# Redesigning a minibinder for a flavin reductase family protein

The target is a flavin reductase family protein from Hyphomicrobiales.

Target sequence: MPAASPALSSVPVAFDDAPLRAAMAEMPSAVTVITGWNTDGSPAGSTLSAVSSLSLDPPLMLACFHRDSRTLGALGVGRGFLIHVLAAGQDDLAAVFAGKGDKFAQVAWEKGLLGMPQLPGCQTVIACEVAAHLPGGDHVIVTGAVRDISHDAVRGVMLYHRRAFHALPQPREA

Starting binder sequence: MSRDDRNDVADKGALTFEQKLEKINEYLKKKGRPPLSEEQKAEVRDIYDDAVDSQGSSFVFWDRAEELVNQ

Computed backbone of the complex, before any changes:
């Protein structure tokens, strides 16, 4: 097989995607924590920004997990999970679920919607059942059929933008 | 595009961790620098492990890795 360029055909060079990563970082994202149950009955959870509404009919969310995510292991088709939209001021909660360690030993939680592990004080909680896993390159797209919602409209939310957390203020009253 | 075509494309995009290290070492070589030390490889592994569970995006890993090797 002829090589058009030795650099392209044998050993790829890291960081050539830096302009793409900079462009991706300009897209503001919600800050969420997704929780569910591992098969052994222990709670699982991860901070995730690749979350979106998908459909109203039927009501679906999507969430994108790296193929090696441990939380993805809890999210087999038909399993329940919660999407927590973090409120302004919940930076510490976001950091716990973005890290390693015994995450659920560090935070308050209880069984909540769909009997899933639920974190307190969040702006929105969307309870889902996993509907499908779809391929997404080095990620898996998980779709979730929405089953229940808890929403506290008076709280502001966190955003992720330019690799940093930001708080949106509460909307002004009309 | 068929579902089989989408599956094929998705599978082609995943680099192993060792392949990620190879990409970093080639970058370093092009800059005239030595390859990652064993200590640096361990730091890159820690970055990878944190990134795959924290944001669901492979660009977080590459951001942190680039920062590490260019410090």
């Amino acid at each position: 097989m002829p090589a058009a360029s030795p650099a392209l055909s044998s050993v790829p060079v890291a960081f050539d995607d830096a302009p793409l990563r900079a462009a991706m970082a300009e897209m503001p994202s919600a800050v969420t924590v997704i929780t569910g149950w591992n098969t052994d009955g222990s709670p699982a959870g991860s901070t995730l920004s690749a979350v979106s509404s998908l459909s109203l009919d039927p009501p679906l969310m999507l969430a994108c997990f790296h193929r090696d995510s441990r939380t993805l292991g809890a999210l087999g088709v038909g399993r329940g999970f919660l999407i927590h939209v973090l409120a302004a001021g919940q930076d510490d909660l976001a950091a716990v679920f973005a890290g390693k360690g015994d995450k659920f030993a560090q935070v308050a939680w209880e069984k909540g919607l769909l009997g899933m592990p639920q974190l307190p004080g969040c702006q929105t909680v969307i309870a889902c059942e996993v509907a499908a896993h779809l391929p997404g390159g080095d990620h898996v797209i998980v779709t979730g059929a929405v089953r229940d919602i808890s929403h506290d409209a008076v709280r502001g939310v966190m955003l992720y933008h330019r690799r940093a957390f930001h708080a949106l203020p509460q909307p002004r009253e009309a | 595009m068929s579902r089989d075509d989408r599956n094929d494309v998705a599978d082609k995009g995943a680099l192993t961790f060792e392949q990620k290290l190879e990409k970093i070492n080639e970058y370093l070589k092009k800059k005239g620098r030595p390859p990652l030390s064993e200590e640096q490889k361990a730091e890159v592994r820690d970055i990878y492990d944190d990134a795959v569970d924290s944001q669901g995006s492979s660009f977080v890993f590459w951001d942190r890795a680039e920062e590490l090797v260019n410090q």

All structures and binding effects here come from computation, not measurement.

1. The first substitutions were A10M and Q55P. Binder A10 lay against target P135, while Q55 touched target Y160 and made a backbone hydrogen bond with T47. With both changes, the binder was predicted to rank far above the starting design, and it became the parent, the design on which further substitutions were made. M10 reached target V140, and P55 nestled among T47, A98, Y160 and F165, its backbone hydrogen bonding to Y160. Proline may have stiffened the loop while filling a partly aromatic pocket, though methionine could share the credit.

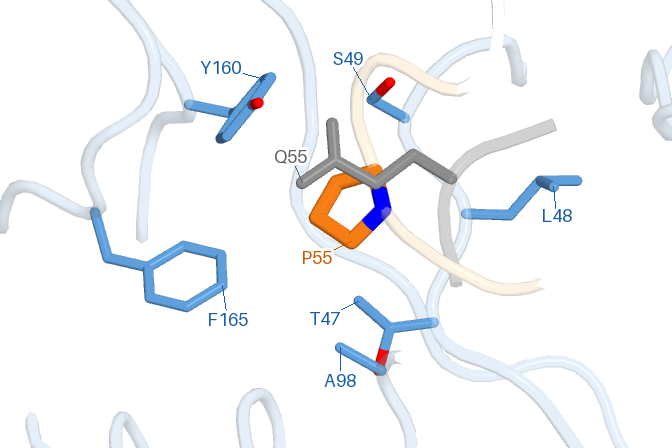
Q55P near target T47, A98, Y160 and F165, with the old side chain in gray, the new one in orange and target residues in blue. Here and below, any dashes link polar atoms that lie close in one sampled model; a bond that most other predictions lack is treated as absent in the text.

2. Next came Y48F, D53N, S54A and E66A. Y48 hydrogen bonded to target D68 and S54 to the backbone of G99, while D53 and E66 formed salt bridges with target R70 and R21. Predicted binding was far looser than the parent's, so the parent stayed. No reliable pose emerged. Losing two hydroxyls and two charges probably stripped away too much polar pairing.

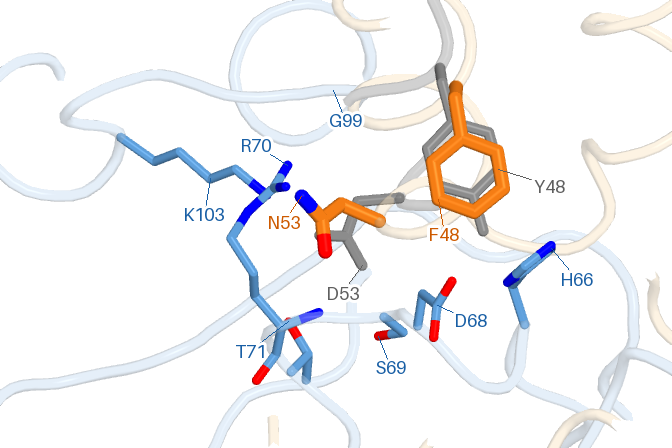
D53N and Y48F, overlaid on the parent's pose, near target H66, D68, S69 and R70.

3. D8Y and P55N changed a residue with no lasting target contact and the proline beside target Y160 and F165. The variant's modelled hold was far looser, and it was dropped. Its position on the target was uncertain. Asparagine lacks proline's rigid, nonpolar ring, a plausible cause, although Y8 may have contributed.

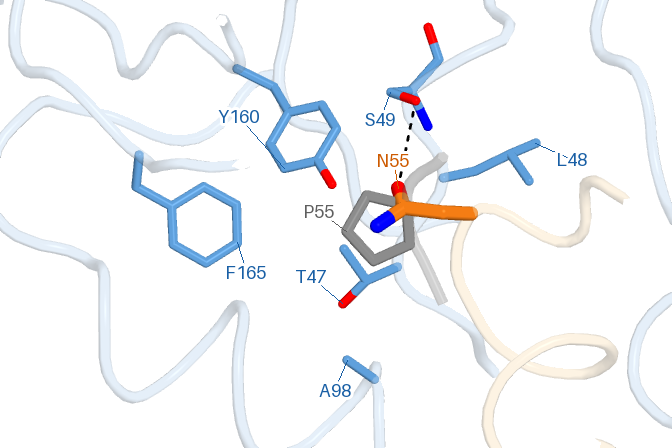
P55N among target T47, A98, Y160 and F165.

4. Y27I was paired with E66Y. Y27 rested on target V13 and F15, and E66 touched F15 while pairing with R21. This binder underperformed the parent in the predictions and was set aside. I27 made no lasting contact, and Y66 merely leaned on target R21. Both positions had let go of F15 and a salt bridge was gone, which likely explains the decline.

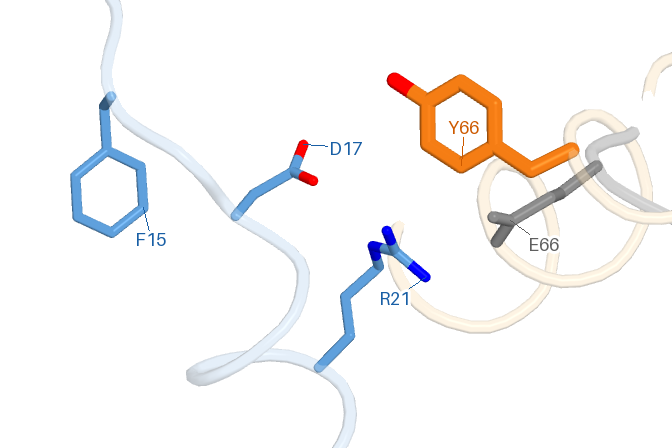
E66Y beside target F15, D17 and R21.

5. This round tried G56Q and V69L. The backbone of G56 hydrogen bonded to target S49, and V69 touched target F15. The variant was predicted to rank below the parent, which was kept. L69 still met F15, and Q56 found hydrogen bonds to target R163 and the backbone of M24. However, binder P55 and S54 lost their hydrogen bonds to the target, suggesting that the added side chain disturbed the loop.

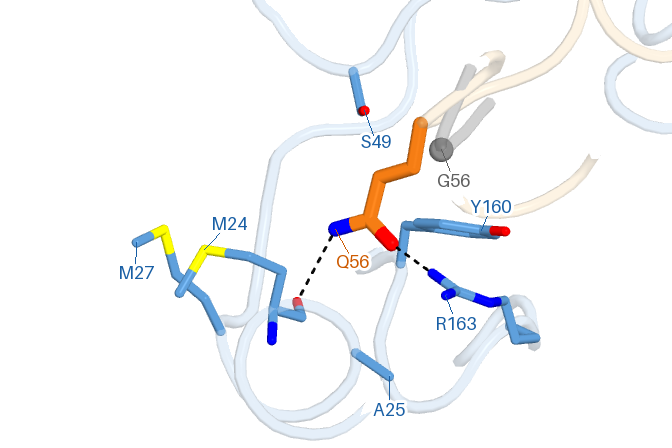
G56Q near target M24, S49, Y160 and R163.

6. Y48I and D63N replaced the tyrosine lying against target H66 and D68 and the aspartate bridging target R21 and R163. Computed binding was far weaker, and neither substitution was retained. The complex could not be modelled reliably. Isoleucine cannot supply tyrosine's hydrogen bond, and neutral asparagine cannot offset two arginines, so either might be responsible.

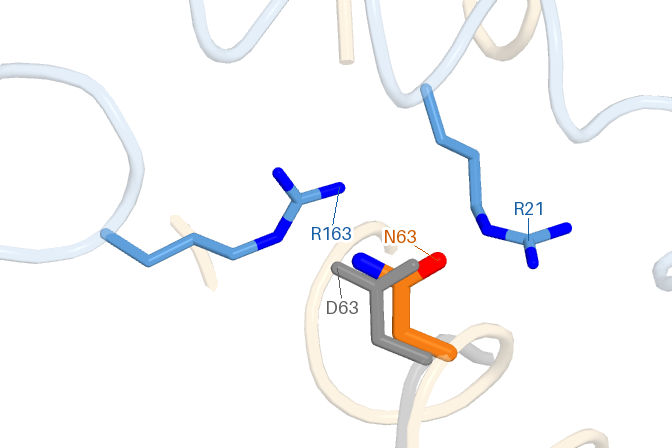
D63N, overlaid on the parent's pose, with target R21 and R163.

7. F59Y came with W62M. F59 contacted target R21, M24, A25, Y160 and R163, and W62 covered target A14, F15 and R21. The predicted hold was firmer, making this the new parent. Y59 kept R21, M24 and A25, while M62 kept F15 and R21. Flexible methionine may fit more comfortably than tryptophan, but the contacts, which only diminished, do not explain the gain.

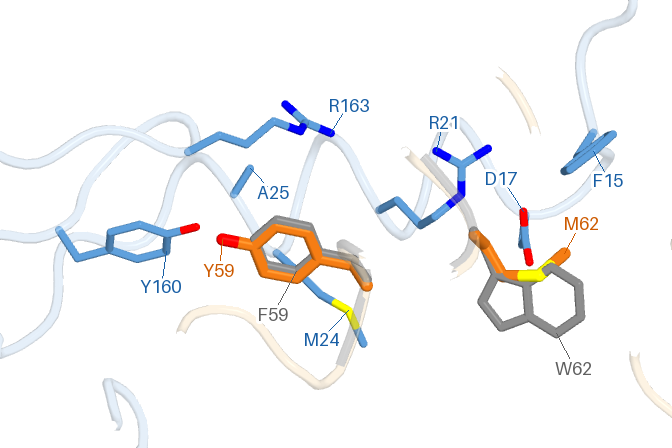
F59Y and W62M against target F15, R21, M24 and A25.

8. A14R, D49N, D63R and N70T were made together. Binder A14 touched target D138, and the backbones of A14 and D49 hydrogen bonded to target R67 and R70, respectively. D63 paired with target R21 and R163, while binder N70 had no regular partner. The variant fell far short of the parent in the predictions and was discarded. It had no convincing pose. Repulsion between R63 and the two target arginines is one likely cause.

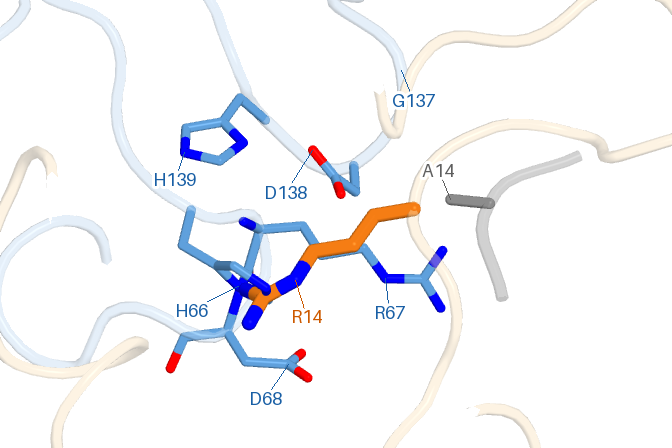
A14R, overlaid on the parent's pose, near target R67 and D138.

9. The next set was T16V, I24L, K31R and G56N. T16 grazed target R67, I24 touched F15, K31 had no stable contact, and G56 bonded to S49. The binder was predicted to rank far below the parent, which stood. The pose shifted: V16 met target R67 and D138, and N56 met S49 and Y160, but binder positions 24 and 27 both lost F15. New salt bridges elsewhere apparently could not compensate.

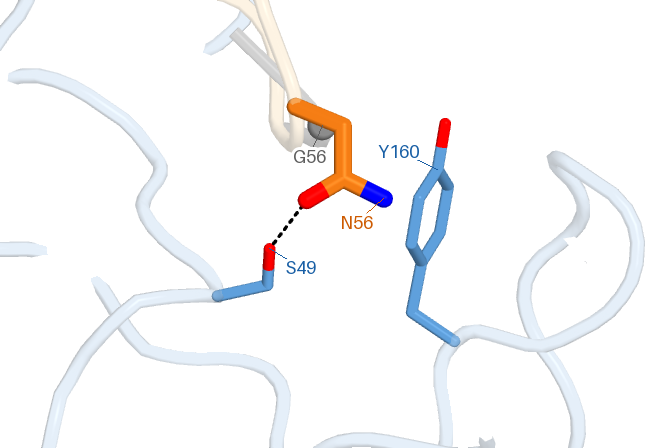
G56N beside target S49 and Y160.

10. V9L and P55H altered the valine on target H133 and the proline among target T47, A98, Y160 and F165. Modelled binding was far looser, so the parent remained. L9 moved to target P135. H55 kept most of proline's neighbors but traded the backbone bond to Y160 for one to S49, and binder D50 and S54 lost hydrogen bonds. The larger ring may have unseated this stretch.

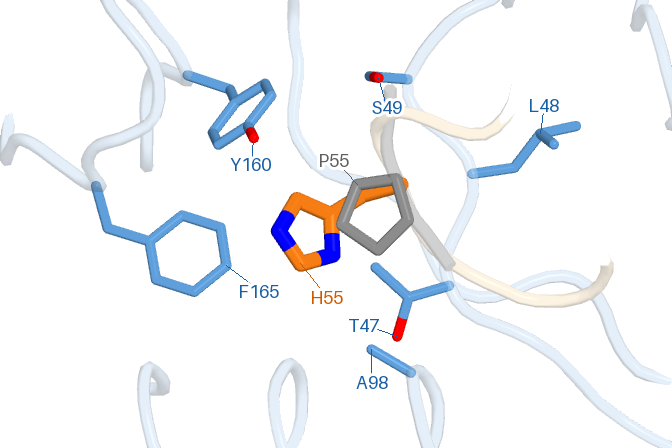
P55H among target T47, S49, Y160 and F165.

11. D11E and Y48D changed the aspartate against target G137 and the tyrosine bonded to target D68. The computed hold was far weaker, and the pair was rejected. No dependable pose was found. D48 would remove the ring from target H66 and bring a negative charge toward D68, probably a poor match, though E11 was not tested alone.

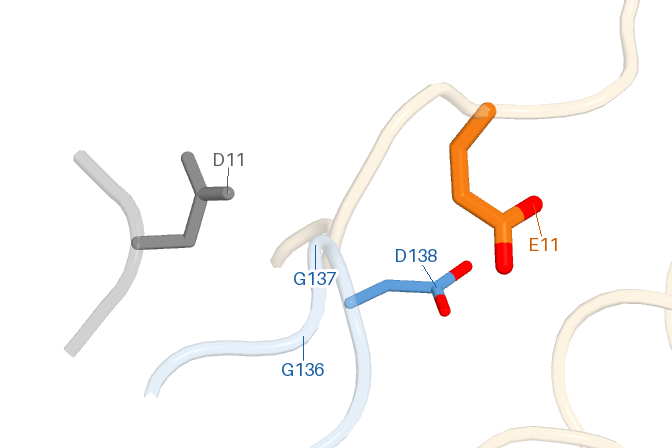
D11E, overlaid on the parent's pose, beside target G136, G137 and D138.

12. Y27L and Y59F replaced two tyrosines, one on target F15 and the other on target R21, M24 and A25. The variant was predicted to perform far worse and went no further. Its placement was unresolved. Earlier parents had tolerated F59, albeit alongside W62, so suspicion falls somewhat more on the loss of the aromatic ring at 27.

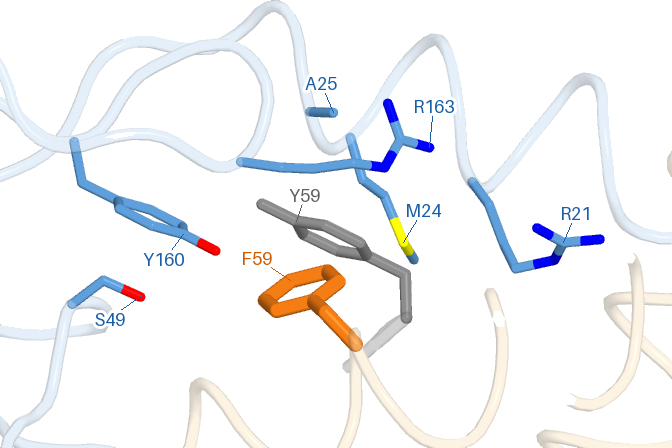
Y59F, overlaid on the parent's pose, near target R21, M24 and A25.

13. R6I, N7D, V9I and K12P all lay near the binder's N-terminus. Of the old residues, only V9 had a consistent contact, with target H133. With these four, the binder was predicted to rank above the parent and took its place. I6 lay against target R67 and L72, D7 formed a salt bridge with R67, and I9 spanned H133, L134 and P135. P12 stayed clear, while binder M1 settled on target L72 and H133. Engaging this extra surface likely outweighed the hydrogen bonds lost at target G99.

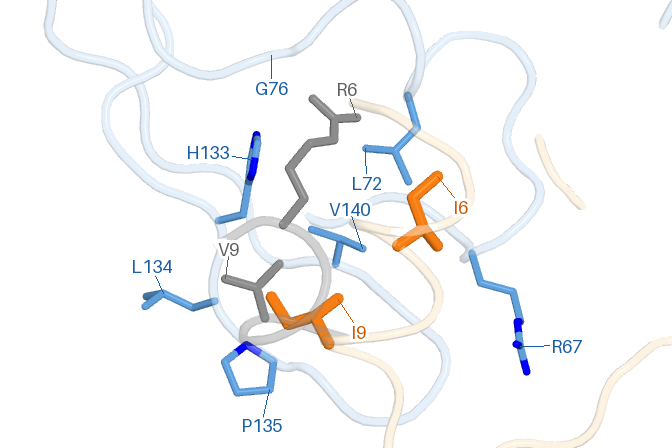
V9I and R6I near target R67, L72, H133, L134 and P135.

14. Y59D and E66I changed the tyrosine on target R21, M24 and A25 and the glutamate paired with R21. Predicted binding was far looser, leaving the parent in place. The model gave no trustworthy pose. Aspartate probably covers M24 and A25 poorly, and isoleucine cannot make the salt bridge.

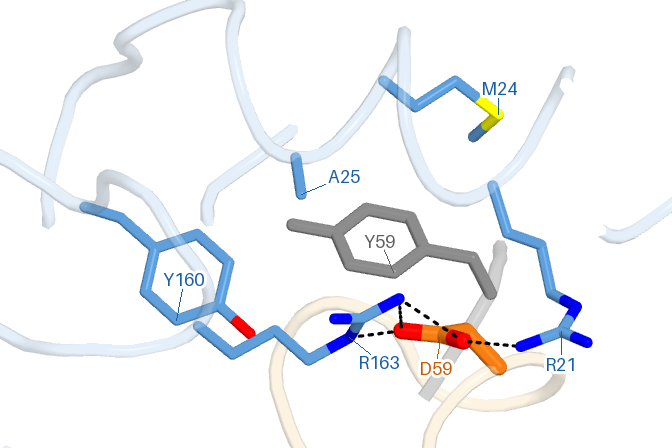
Y59D near target R21, M24 and A25.

15. D11S and D50E replaced two aspartates. D11 shared a backbone hydrogen bond with target G137, and D50 engaged both the charge and the backbone of target K100. The modelled hold was far looser, and both aspartates stayed. No pose was well supported. Glutamate keeps the charge but may be too long for that double contact, and serine might have unsettled its own loop.

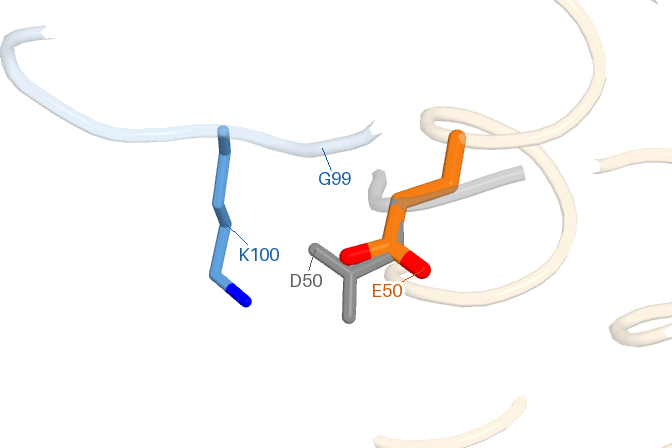
D50E, overlaid on the parent's pose, beside target G99 and K100.

16. This round combined D50T, at the partner of target K100, with M62E, at the methionine on target F15 and R21. The variant greatly underperformed in the predictions and was not kept. Its binding mode was unclear. Threonine forfeits the salt bridge, and glutamate, despite the nearby arginine, probably suits F15 poorly.

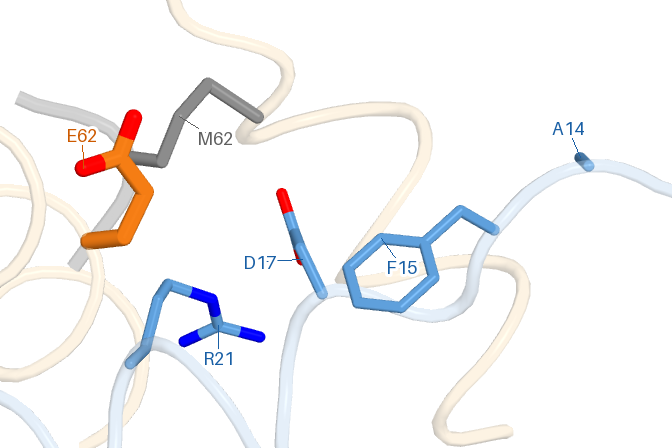
M62E near target F15, D17 and R21.

17. M10A and G56A were tried together. M10 now touched target R67, D138 and H139, and G56 still bonded to target S49. The binder was predicted to rank far below the parent, which carried on. It could not be placed with confidence. Alanine gives up methionine's reach at 10, and even a methyl group may be unwelcome at 56.

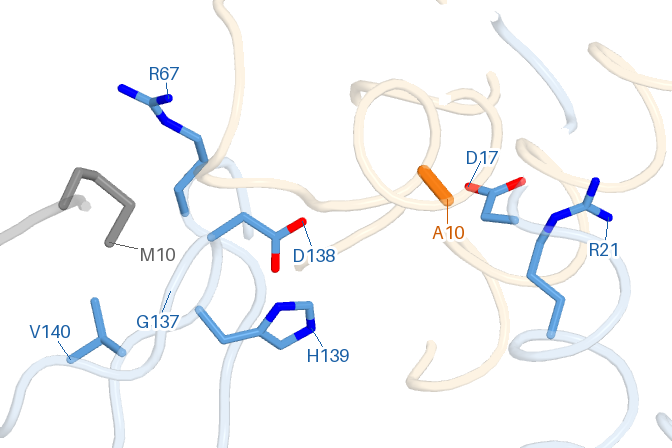
M10A, overlaid on the parent's pose, near target R67, D138 and H139.

18. P55Q and Y59E replaced the proline on target T47, Y160 and F165 and the tyrosine on target R21, M24 and A25. Computed binding was far looser, and the parent was retained. No credible pose resulted. The starting design had a pose with Q55, which hints that E59 added to the damage.

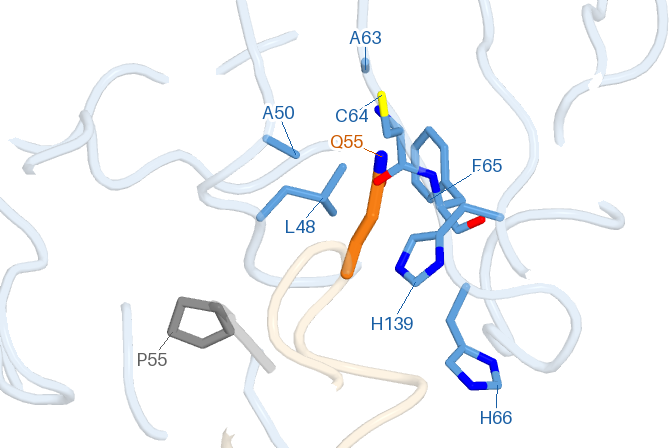
P55Q, overlaid on the parent's pose, with target L48, A50, F65 and H66.

The best design came from round 13 and carried R6I, N7D, V9I, A10M, K12P, Q55P, F59Y and W62M. It had a confidently modelled interface and was predicted to bind far better than the starting design.

Final binder sequence: MSRDDIDDIMDPGALTFEQKLEKINEYLKKKGRPPLSEEQKAEVRDIYDDAVDSPGSSYVFMDRAEELVNQ

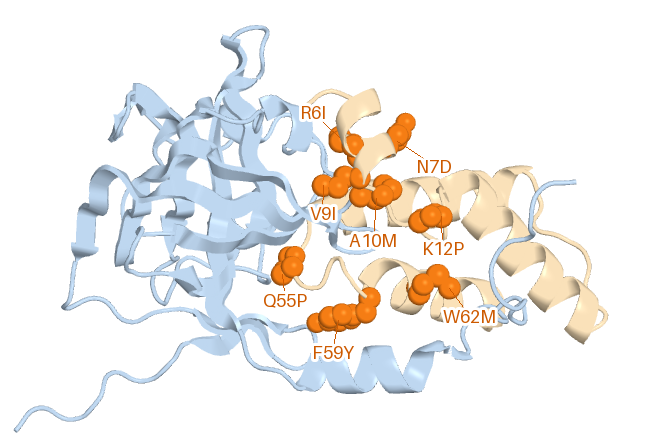
The final complex, with the target in pale blue, the binder in pale orange and side chains that differ from the start as orange spheres.

Because substitutions always came in groups, the preference at any one position is an inference. The predictions favor proline at binder position 55, against target Y160 and F165, followed by glycine at 56. They favor aromatic rings at 27 and 59, facing target F15 and M24, with methionine at 62. Near the N-terminus, they favor nonpolar I6, I9 and M10 reaching toward target L72, H133 to P135, and H139.

Around these contacts, the predictions favor acids facing the target's basic residues: binder D7 with R67, D50 with K100, D53 with R70, D63 with R21 and R163, and E66 with R21. Position 48 appears to need tyrosine, offering a ring to target H66 and a hydroxyl to D68, and position 11 fared best as aspartate. The changes to avoid, on these predictions, are neutralizing or reversing those charges, lengthening D50, placing acids at 48, 59 or 62, and disturbing the proline and glycine at 55 and 56.